Editing a nanobody against an archaeal uS10 protein

The target was a small ribosomal subunit protein uS10 domain-containing protein from a Thermoprotei archaeon: MIVIRIQSTVYEDMYTLCSEIADMCKKLGINVKGPIYLPTKVLVLKYRRRKKLKVYRCKMFIECNESEFRRLLKTIEIPKTIRMEITVTRASHRESTH

The starting binder was a nanobody of 118 residues: QVQLVESGGGLVQAGGSLRLSCAASGSTSSINTMGWYRQAPGKQRDFLAVIRSSGSAYYADSVKGRFTISRDNAKNTAYLQMNSLKVEDTAVYYCAARLRFRLSKKYWGQGTQVTVSS

Structure prediction before any mutation:
């Protein structure tokens, strides 16, 4: 099982990518939990105008291995504002029984 | 490719309502999402709402509860129902679309003017 963390300074970019991944997984019969939208991170820049930068975040739990997931990602032209982190977990990879 | 044409803009009094339409043509079977943005003079283009073909939608906080995005997949048309309009909603409203698997590029309409008078 993998956990993916997706973040962007542009909310729609994060939303659209998370939704596309979820839809692709459903079409392939891959179990997915999420998207889970995390609290927005606010960074305060110590510049003249003291601008705030919002970072929108989501995570998803996907019942596949990292190489399978990276093959799925290769089919998507991802927005440049996206940062993604992929973590492989040894926790139970099946929430079957629903 | 995809072409988008907005309509339904105009002059409306504060507190009033307006419905925008965005008709898509071209490679419309490849559309993943359709959305609405607006741009007031001298400001950046602001995100308002996005809708998937499934009907799932997301809204910017500034318009949540006042605006409703909807979509007719058979007509390849997205709508923006705008209620309780404020003078601050005065802007050029743009339709946007993203294609499946090509999420890095947005296709834009030419925009429609919405003017809210007090």
């Amino acid at each position: 099982m993998i956990v993916i963390r997706i973040q962007s300074t542009v909310y729609e970019d994060m939303y659209t990518l998370c939704s596309e991944i979820a839809d692709m997984c459903k079409k392939l019969g891959i179990n997915v939990k999420g998207p889970i939208y995390l609290p927005t991170k606010v960074l305060v820049l110590k510049y003249r105008r003291r601008k705030k930068l919002k970072v929108y975040r989501c995570k998803m739990f996907i019942e596949c291995n990292e190489s399978e997931f990276r093959r799925l990602l290769k089919t998507i032209e991802i927005p440049k504002t996206i940062r993604m982190e992929i973590t492989v977990t040894r926790a139970s990879h099946r929430e079957s029984t629903h | 490719q995809v072409q988008l044409v907005e309509s339904g803009g105009g002059l409306v009094q504060a507190g009033g309502s307006l419905r925008l339409s965005c008709a898509a043509s071209g490679s419309t079977s490849s559309i993943n999402t359709m959305g609405w943005y607006r741009q007031a003079p001298g400001k950046q283009r602001d995100f308002l709402a996005v809708i998937r073909s499934s009907g799932s939608a997301y809204y910017a906080d500034s318009v949540k509860g006042r605006f409703t995005i909807s979509r007719d997949n058979a007509k390849n048309t997205a709508y923006l129902q705008m209620n309780s309009l404020k003078v601050e909603d005065t802007a050029v409203y743009y339709c946007a679309a993203r294609l499946r698997f090509r999420l890095s590029k947005k296709y834009w309409g030419q925009g429609t003017q919405v003017t809210v008078s007090s």

The site combined an acidic helix on the target, including Glu12, Asp13, Glu20 and Asp23, with a loop running from Ile76 to Pro79. The nanobody's CDR1, CDR2 and framework met the helix, while CDR3 touched both features and hydrogen bonded to the backbone of the target's Glu77. Numbering here is sequential along each chain, with no antibody scheme.

All the structures and binding effects came from computation, and none from measurement. Each round edited the nanobody and compared it with the baseline, the best design up to that point.

We begin in CDR3, where round one changed phenylalanine 101 to histidine and serine 104 to tyrosine. Predicted affinity was far lower. Both original residues had made backbone hydrogen bonds with the target's Glu77, and Phe101 had rested against its Glu20 and Met24. The edited nanobody had no reliable placement, so neither edit could be singled out.

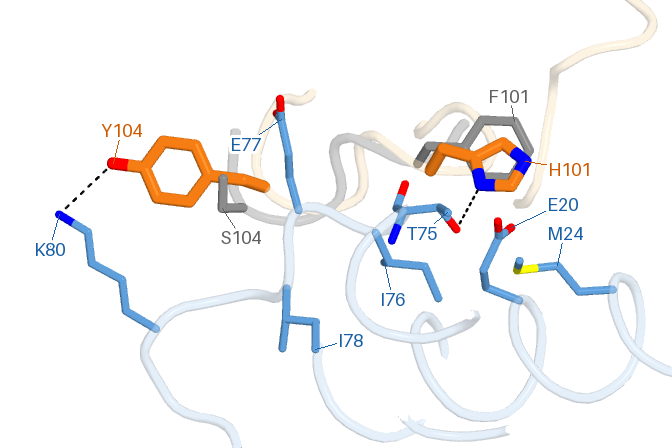
Phenylalanine 101 to histidine and serine 104 to tyrosine, with old side chains gray, new ones orange and target residues, including Glu20, Met24 and Glu77, blue. Throughout, dashed lines are the polar contacts of just the one model drawn; the text goes by what most predictions agree on, which may be fewer bonds.

Round two took serine 56 to threonine in CDR2 and arginine 100 to tyrosine in CDR3, and predicted affinity was lower. Before and after, these positions only grazed the target's Tyr15 and Glu20, respectively. The cost may have been indirect, since the binder's Arg98 lost its salt bridge to Glu12 and Phe101 lost its packing on Glu20.

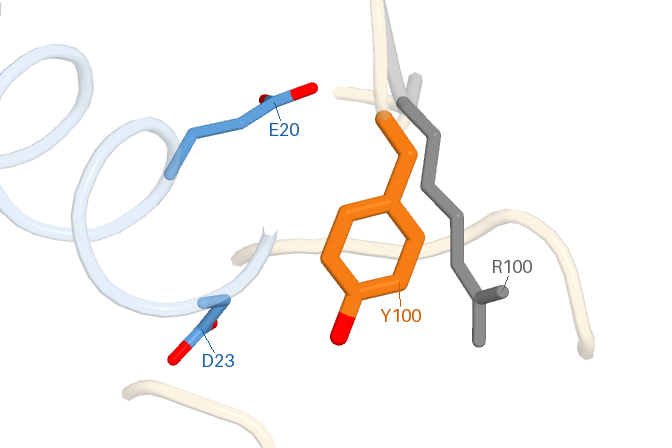
Arginine 100 to tyrosine, near the target's Glu20 and Asp23.

In round three, arginine 98 to phenylalanine left predicted affinity much lower. This CDR3 arginine had formed salt bridges with the target's Glu12 and Asp13. The ring packed against Glu12 and Thr16 instead, and the binder's Lys106 switched from Glu12 to Asp13. An uncharged ring was probably a poor substitute beside those carboxylates.

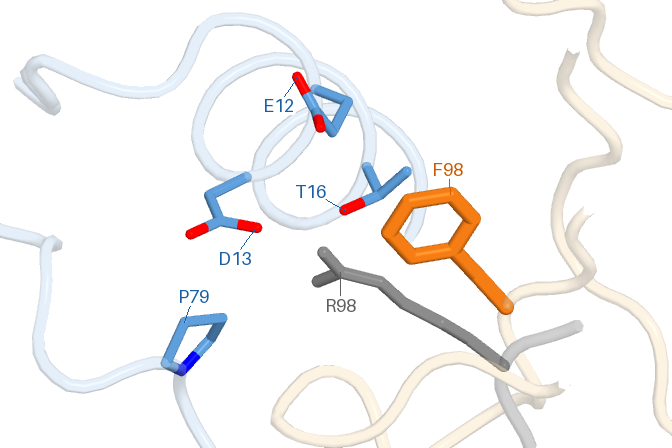
Arginine 98 to phenylalanine, with the target's Glu12, Asp13 and Thr16.

Round four changed phenylalanine 101 to leucine, with little change in predicted affinity. The packing against the target's Glu20 and Met24 disappeared, but the backbone gained a hydrogen bond to Glu20 and kept its bond with Glu77. The ring seemed dispensable, though the baseline stayed as it was.

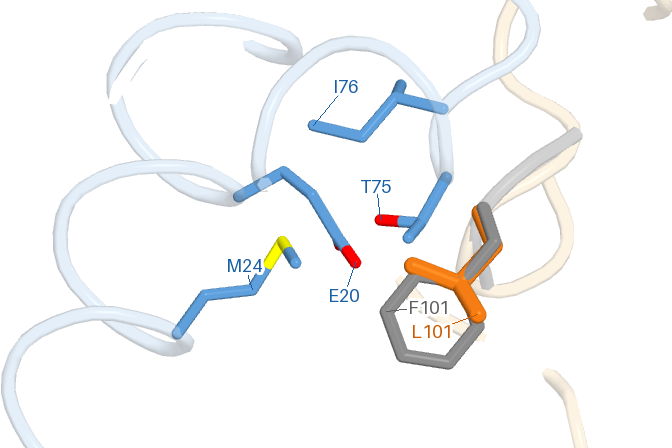
Phenylalanine 101 to leucine, near the target's Glu20 and Met24.

Leucine 103 to tyrosine and serine 104 to alanine came together in round five. Predicted affinity fell sharply. Leu103 had sat between the target's helix and loop, touching Thr16, Leu17, Glu20, Ile76 and Pro79. Tyrosine may have been too large for that space, but no dependable complex emerged, and the alanine could also have contributed.

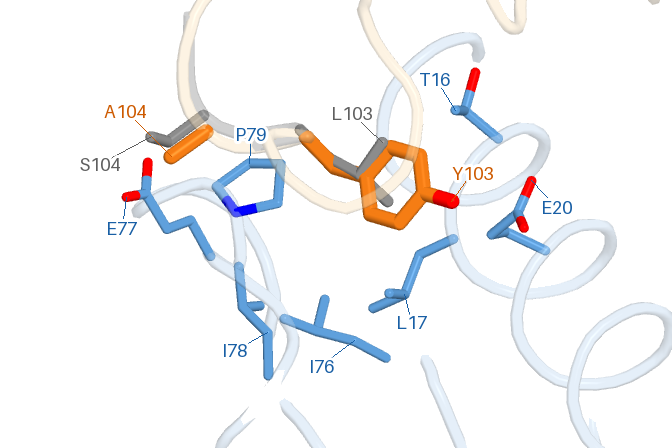
Leucine 103 to tyrosine and serine 104 to alanine, with the target's Leu17, Ile76, Glu77 and Pro79.

Round six paired arginine 52 to leucine, in CDR2, with arginine 100 to threonine. Predicted affinity was about the same, and neither edit was kept. Leucine preserved the packing on the target's Tyr15 and Ser19 without arginine's salt bridge to Asp23, while Thr100 only brushed Glu20. That bridge from position 52 appeared to be optional.

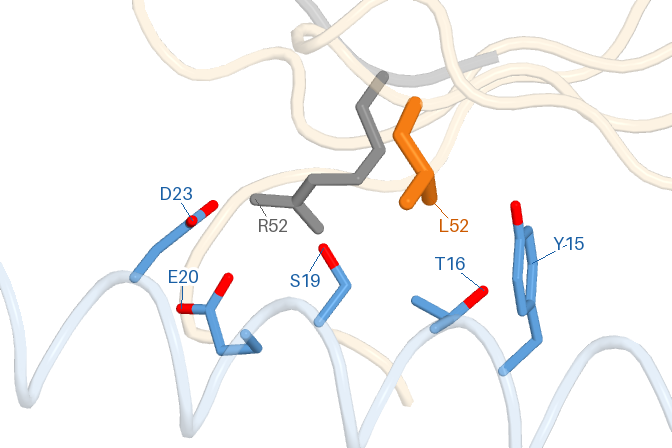
Arginine 52 to leucine, facing the target's Tyr15, Ser19 and Asp23.

With arginine 52 to tyrosine and tyrosine 58 to tryptophan, round seven gave lower predicted affinity. Tyr52 still lay on the target's Tyr15 and Ser19, Trp58 still lay on Tyr11, and the binder's Arg100 took over the salt bridge to Asp23. The contacts offered no clear explanation, although these CDR2 rings may have been too bulky.

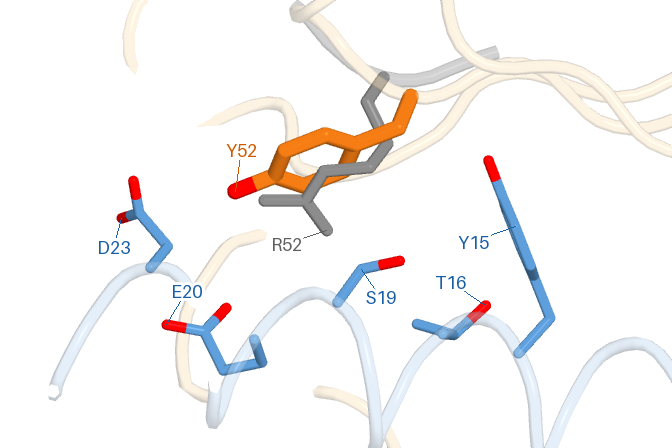
Arginine 52 to tyrosine, facing the target's Tyr15, Ser19 and Asp23.

Round eight combined alanine 57 to methionine with leucine 103 to tyrosine. Again predicted affinity was far lower. Ala57, in CDR2, had been only at the fringe of the target's Tyr15, and the variant could not be placed with confidence. Tyr103 was shared with round five, making it the likelier cause.

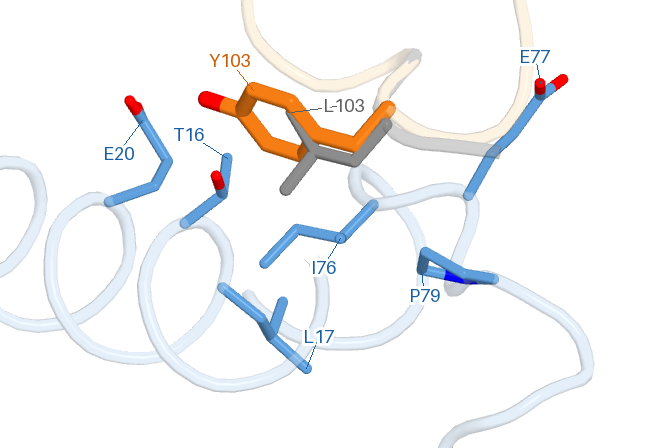
Leucine 103 to tyrosine, among the target's Thr16, Leu17, Ile76 and Pro79.

In round nine, arginine 98 to asparagine and leucine 103 to glutamine brought a large drop in predicted affinity. Neutral amides replaced both the charge facing the target's Glu12 and Asp13 and the hydrocarbon against its Leu17 and Ile76. Either loss might have sufficed, and the binding geometry was left uncertain.

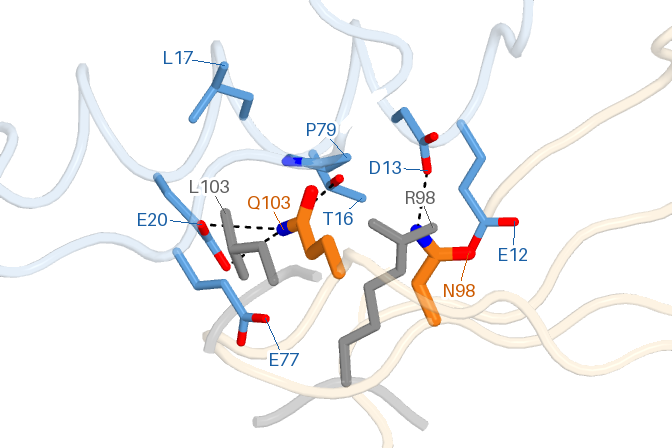
Arginine 98 to asparagine and leucine 103 to glutamine, with the target's Glu12, Asp13 and Leu17.

Round ten joined arginine 52 to leucine with tyrosine 58 to valine. Predicted affinity was higher, and both edits entered the baseline. Leu52 covered the target's Tyr15 and Ser19, while Val58 touched Tyr15 as well as Tyr11. Compact hydrophobic side chains plausibly fitted these exposed rings well, even though the binder's Arg98 lost its bridge to Glu12. Valine was never tested alone, so the credit belonged to the pair.

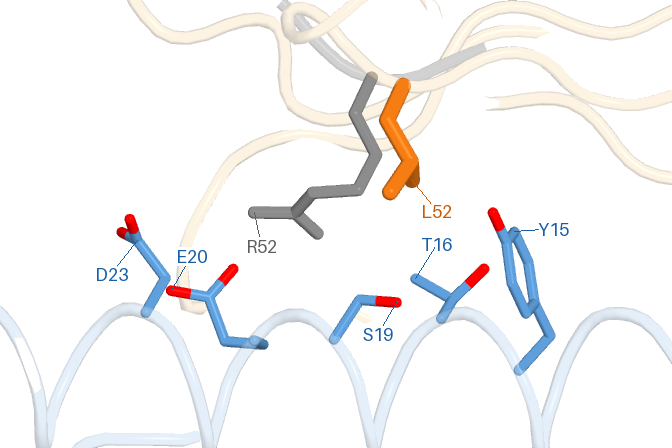
Arginine 52 to leucine, beside the target's Tyr15 and Ser19.

For round eleven, threonine 33 to lysine in CDR1 and valine 50 to asparagine in CDR2, predicted affinity was much lower. Thr33 had skimmed the target's Glu12 and Thr16, and Val50 had packed against Glu12 and Tyr15. No trustworthy arrangement remained. Perhaps lysine was too long, or asparagine too polar, for this patch.

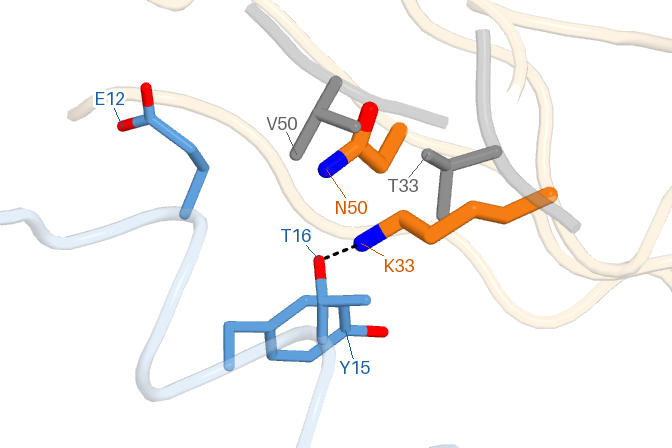
Threonine 33 to lysine and valine 50 to asparagine, with the target's Glu12, Tyr15 and Thr16.

Round twelve changed arginine 102 to asparagine and leucine 103 to lysine, lowering predicted affinity. Asn102 traded packing on the target's Glu77 for a backbone hydrogen bond to it. Lys103 formed a salt bridge with Glu20 but gave up Thr16, Leu17 and Ile76, and the binder's Val50 and Leu52 slid off Tyr15. The new polar contacts apparently did not repay the lost packing.

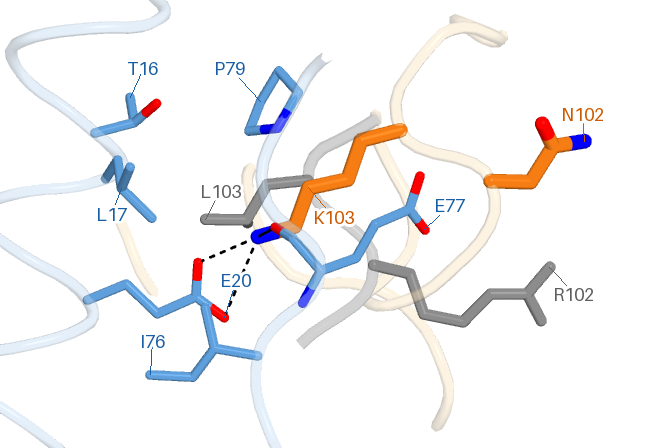
Arginine 102 to asparagine and leucine 103 to lysine, with the target's Leu17, Glu20 and Glu77.

Round thirteen took phenylalanine 101 to glycine. Predicted affinity hardly moved, and the baseline stood. Like leucine earlier, glycine lost the ring's packing but made backbone hydrogen bonds to the target's Glu20 and Glu77. This suggested that the main chain did the useful work here.

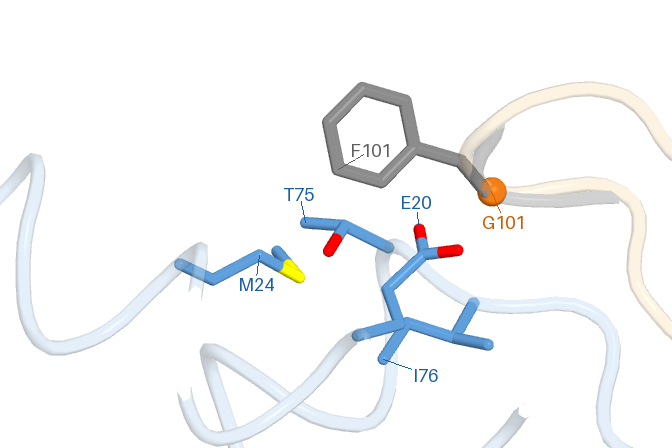
Phenylalanine 101 to glycine, near the target's Glu20 and Met24.

Leucine 52 to tryptophan and serine 104 to aspartate, in round fourteen, made predicted affinity far lower. Trp52 stayed on the target's Tyr15 but left Ser19 for Glu12 and Thr16, and the framework's Phe47 lost Glu12. Asp104 kept its backbone bond with the target's Glu77 while placing a negative charge beside it. Crowding and repulsion were both plausible causes.

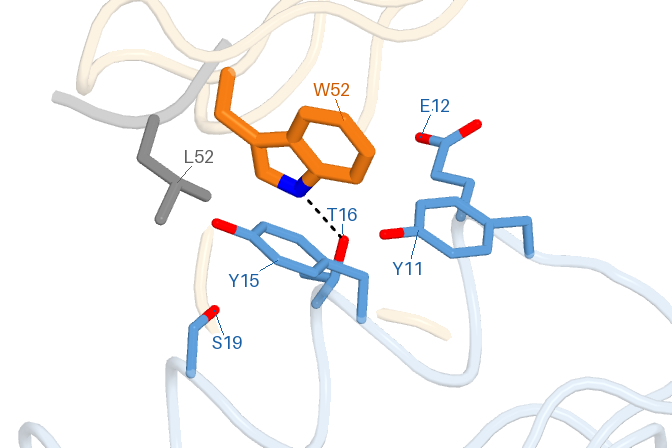
Leucine 52 to tryptophan, with the target's Glu12, Tyr15, Thr16 and Ser19.

Round fifteen changed leucine 99 to histidine and phenylalanine 101 to glycine. Predicted affinity rose, and the pair was carried forward. Leu99 had made no consistent contact, and His99 only grazed the target's Glu20. Gly101 made the same backbone bonds as before, the binder's Arg98 regained its bridge to Glu12, and Phe47 reached Tyr11. Since glycine alone had made little difference, histidine presumably helped, alone or with it, perhaps by adjusting how CDR3 sat.

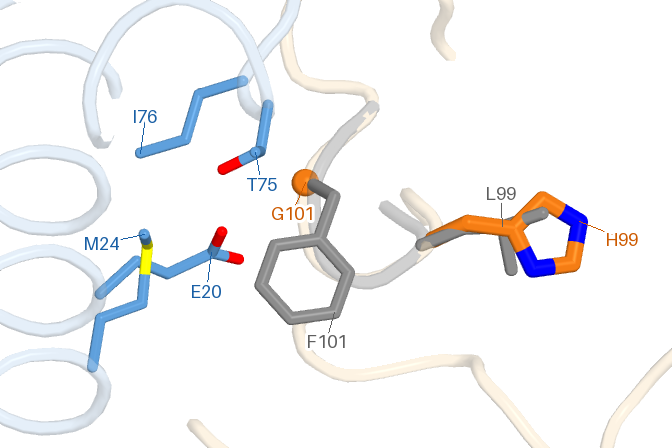
Leucine 99 to histidine and phenylalanine 101 to glycine, near the target's Glu20 and Met24.

Round sixteen took glycine 101 to phenylalanine and leucine 103 to isoleucine. Predicted affinity dropped steeply. No convincing complex was left to show what became of their backbone bonds with the target's Glu77. Phenylalanine had been tolerated earlier, so suspicion fell on isoleucine, whose branch near the backbone might not fit leucine's space, though a conflict between Phe101 and the binder's new His99 remained possible.

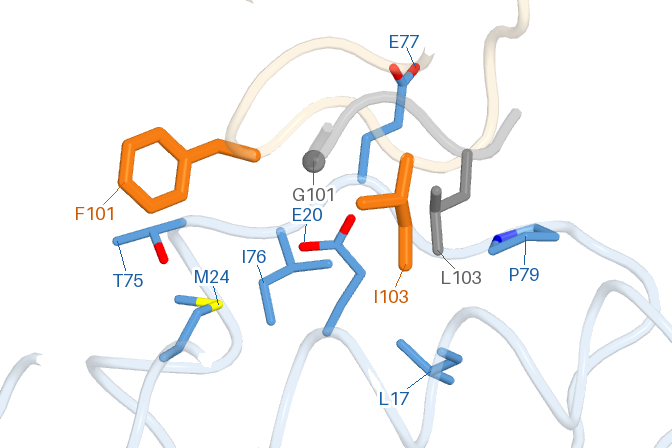
Glycine 101 to phenylalanine and leucine 103 to isoleucine, with the target's Leu17, Glu20 and Ile76.

In round seventeen, leucine 52 to serine and serine 104 to leucine gave much lower predicted affinity. Ser52 still touched the target's Tyr15, though with less nonpolar surface to offer. Leu104 packed on Glu77 and Pro79 but lost serine's hydrogen bonds to Glu77, including the backbone pairing. Loosening that attachment was a likely cost, though the edits were not separated.

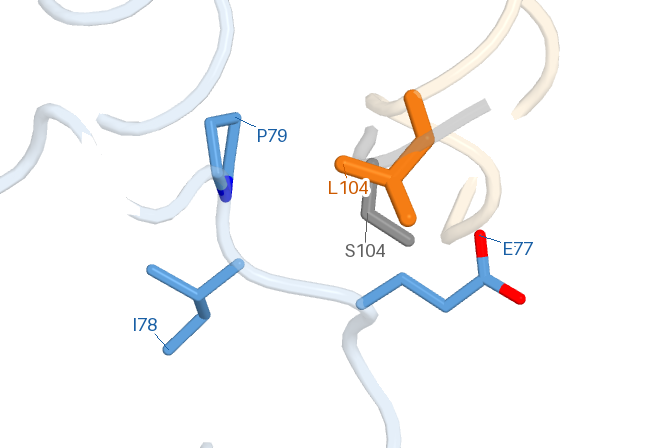
Serine 104 to leucine, beside the target's Glu77, Ile78 and Pro79.

Round eighteen changed leucine 52 to isoleucine and arginine 100 to proline, and predicted affinity was far lower. Ile52 touched the target's Ser19 instead of Tyr15. In this baseline Arg100 had formed a salt bridge with Asp23, despite the nearby positive Lys27, and proline lost it. Proline may also have strained CDR3, since the binder's Arg98 and Arg102 shed contacts too.

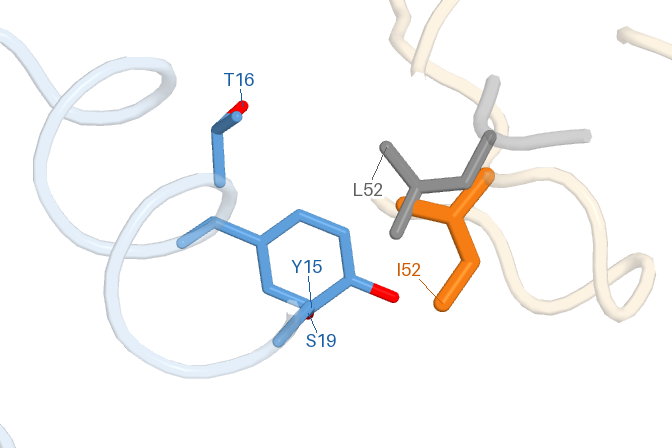
Leucine 52 to isoleucine, facing the target's Tyr15, Thr16 and Ser19.

Round nineteen changed threonine 33 to valine. Predicted affinity was higher, and this became the baseline. Both side chains packed on the target's Thr16, so replacing a hydroxyl with a methyl probably improved a nonpolar contact without adding bulk. The binder's Ser104 regained packing on Glu77, while Phe47 left Tyr11 and Arg98 again let go of Glu12.

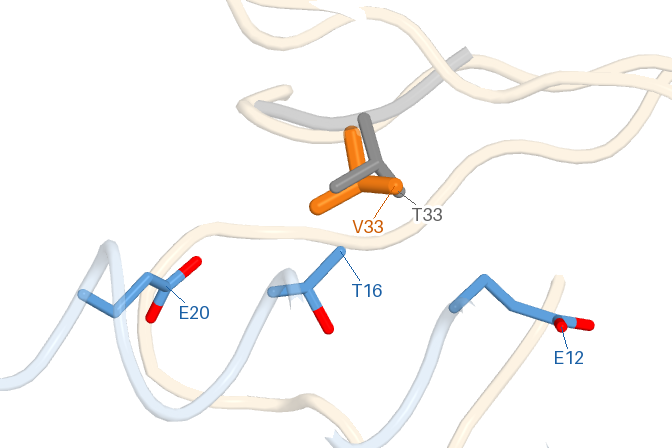
Threonine 33 to valine, with the target's Glu12, Thr16 and Glu20.

That design was the best overall, with a confidently modelled interface and far higher predicted affinity than the start. It carried Val33, Leu52, Val58, His99 and Gly101: QVQLVESGGGLVQAGGSLRLSCAASGSTSSINVMGWYRQAPGKQRDFLAVILSSGSAVYADSVKGRFTISRDNAKNTAYLQMNSLKVEDTAVYYCAARHRGRLSKKYWGQGTQVTVSS

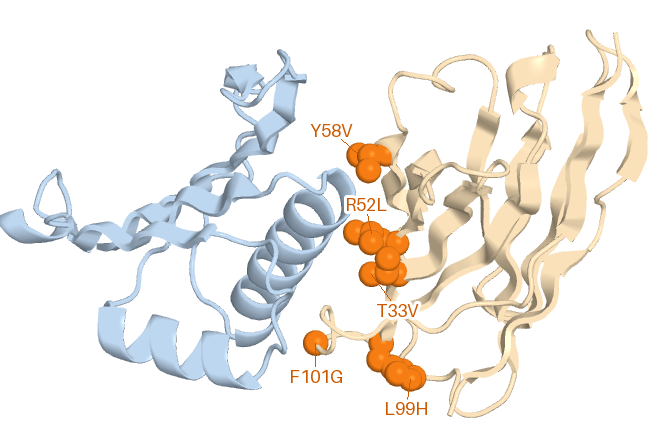
The whole final complex, with the target pale blue, the binder pale orange and side chains that differ from the start as orange spheres.

So what did this target want? The predictions favored a CDR3 held to the target's Glu77 by backbone hydrogen bonds from positions 101, 103 and 104, with Leu103 tucked against Leu17, Ile76 and Pro79. Every variant replacing Leu103 or Ser104 had lower predicted affinity, although each carried another edit. Position 101 needed no side chain, and glycine did best alongside His99.

Along the helix, the predictions favored modest hydrophobic side chains: Val33 on the target's Thr16, Val50 on Glu12, Leu52 on Tyr15, and Val58 on Tyr11 and Tyr15. They also favored positive charge at position 98, whose bridge to Asp13 persisted while the one to Glu12 came and went. Around this core in the final model, the binder's Asn32 and Tyr37 hydrogen bonded to Glu20 and Glu12, and its Arg100, Arg102 and Asp61 paired with the target's Asp23, Glu77 and Lys54.

The clearest thing to avoid was an aromatic ring in place of Arg98. On the weaker evidence of paired edits, the predictions also disfavored large rings at 52 and 58, proline at 100, a negative charge beside the target's Glu77, and trading the packing of Leu103 for a salt bridge.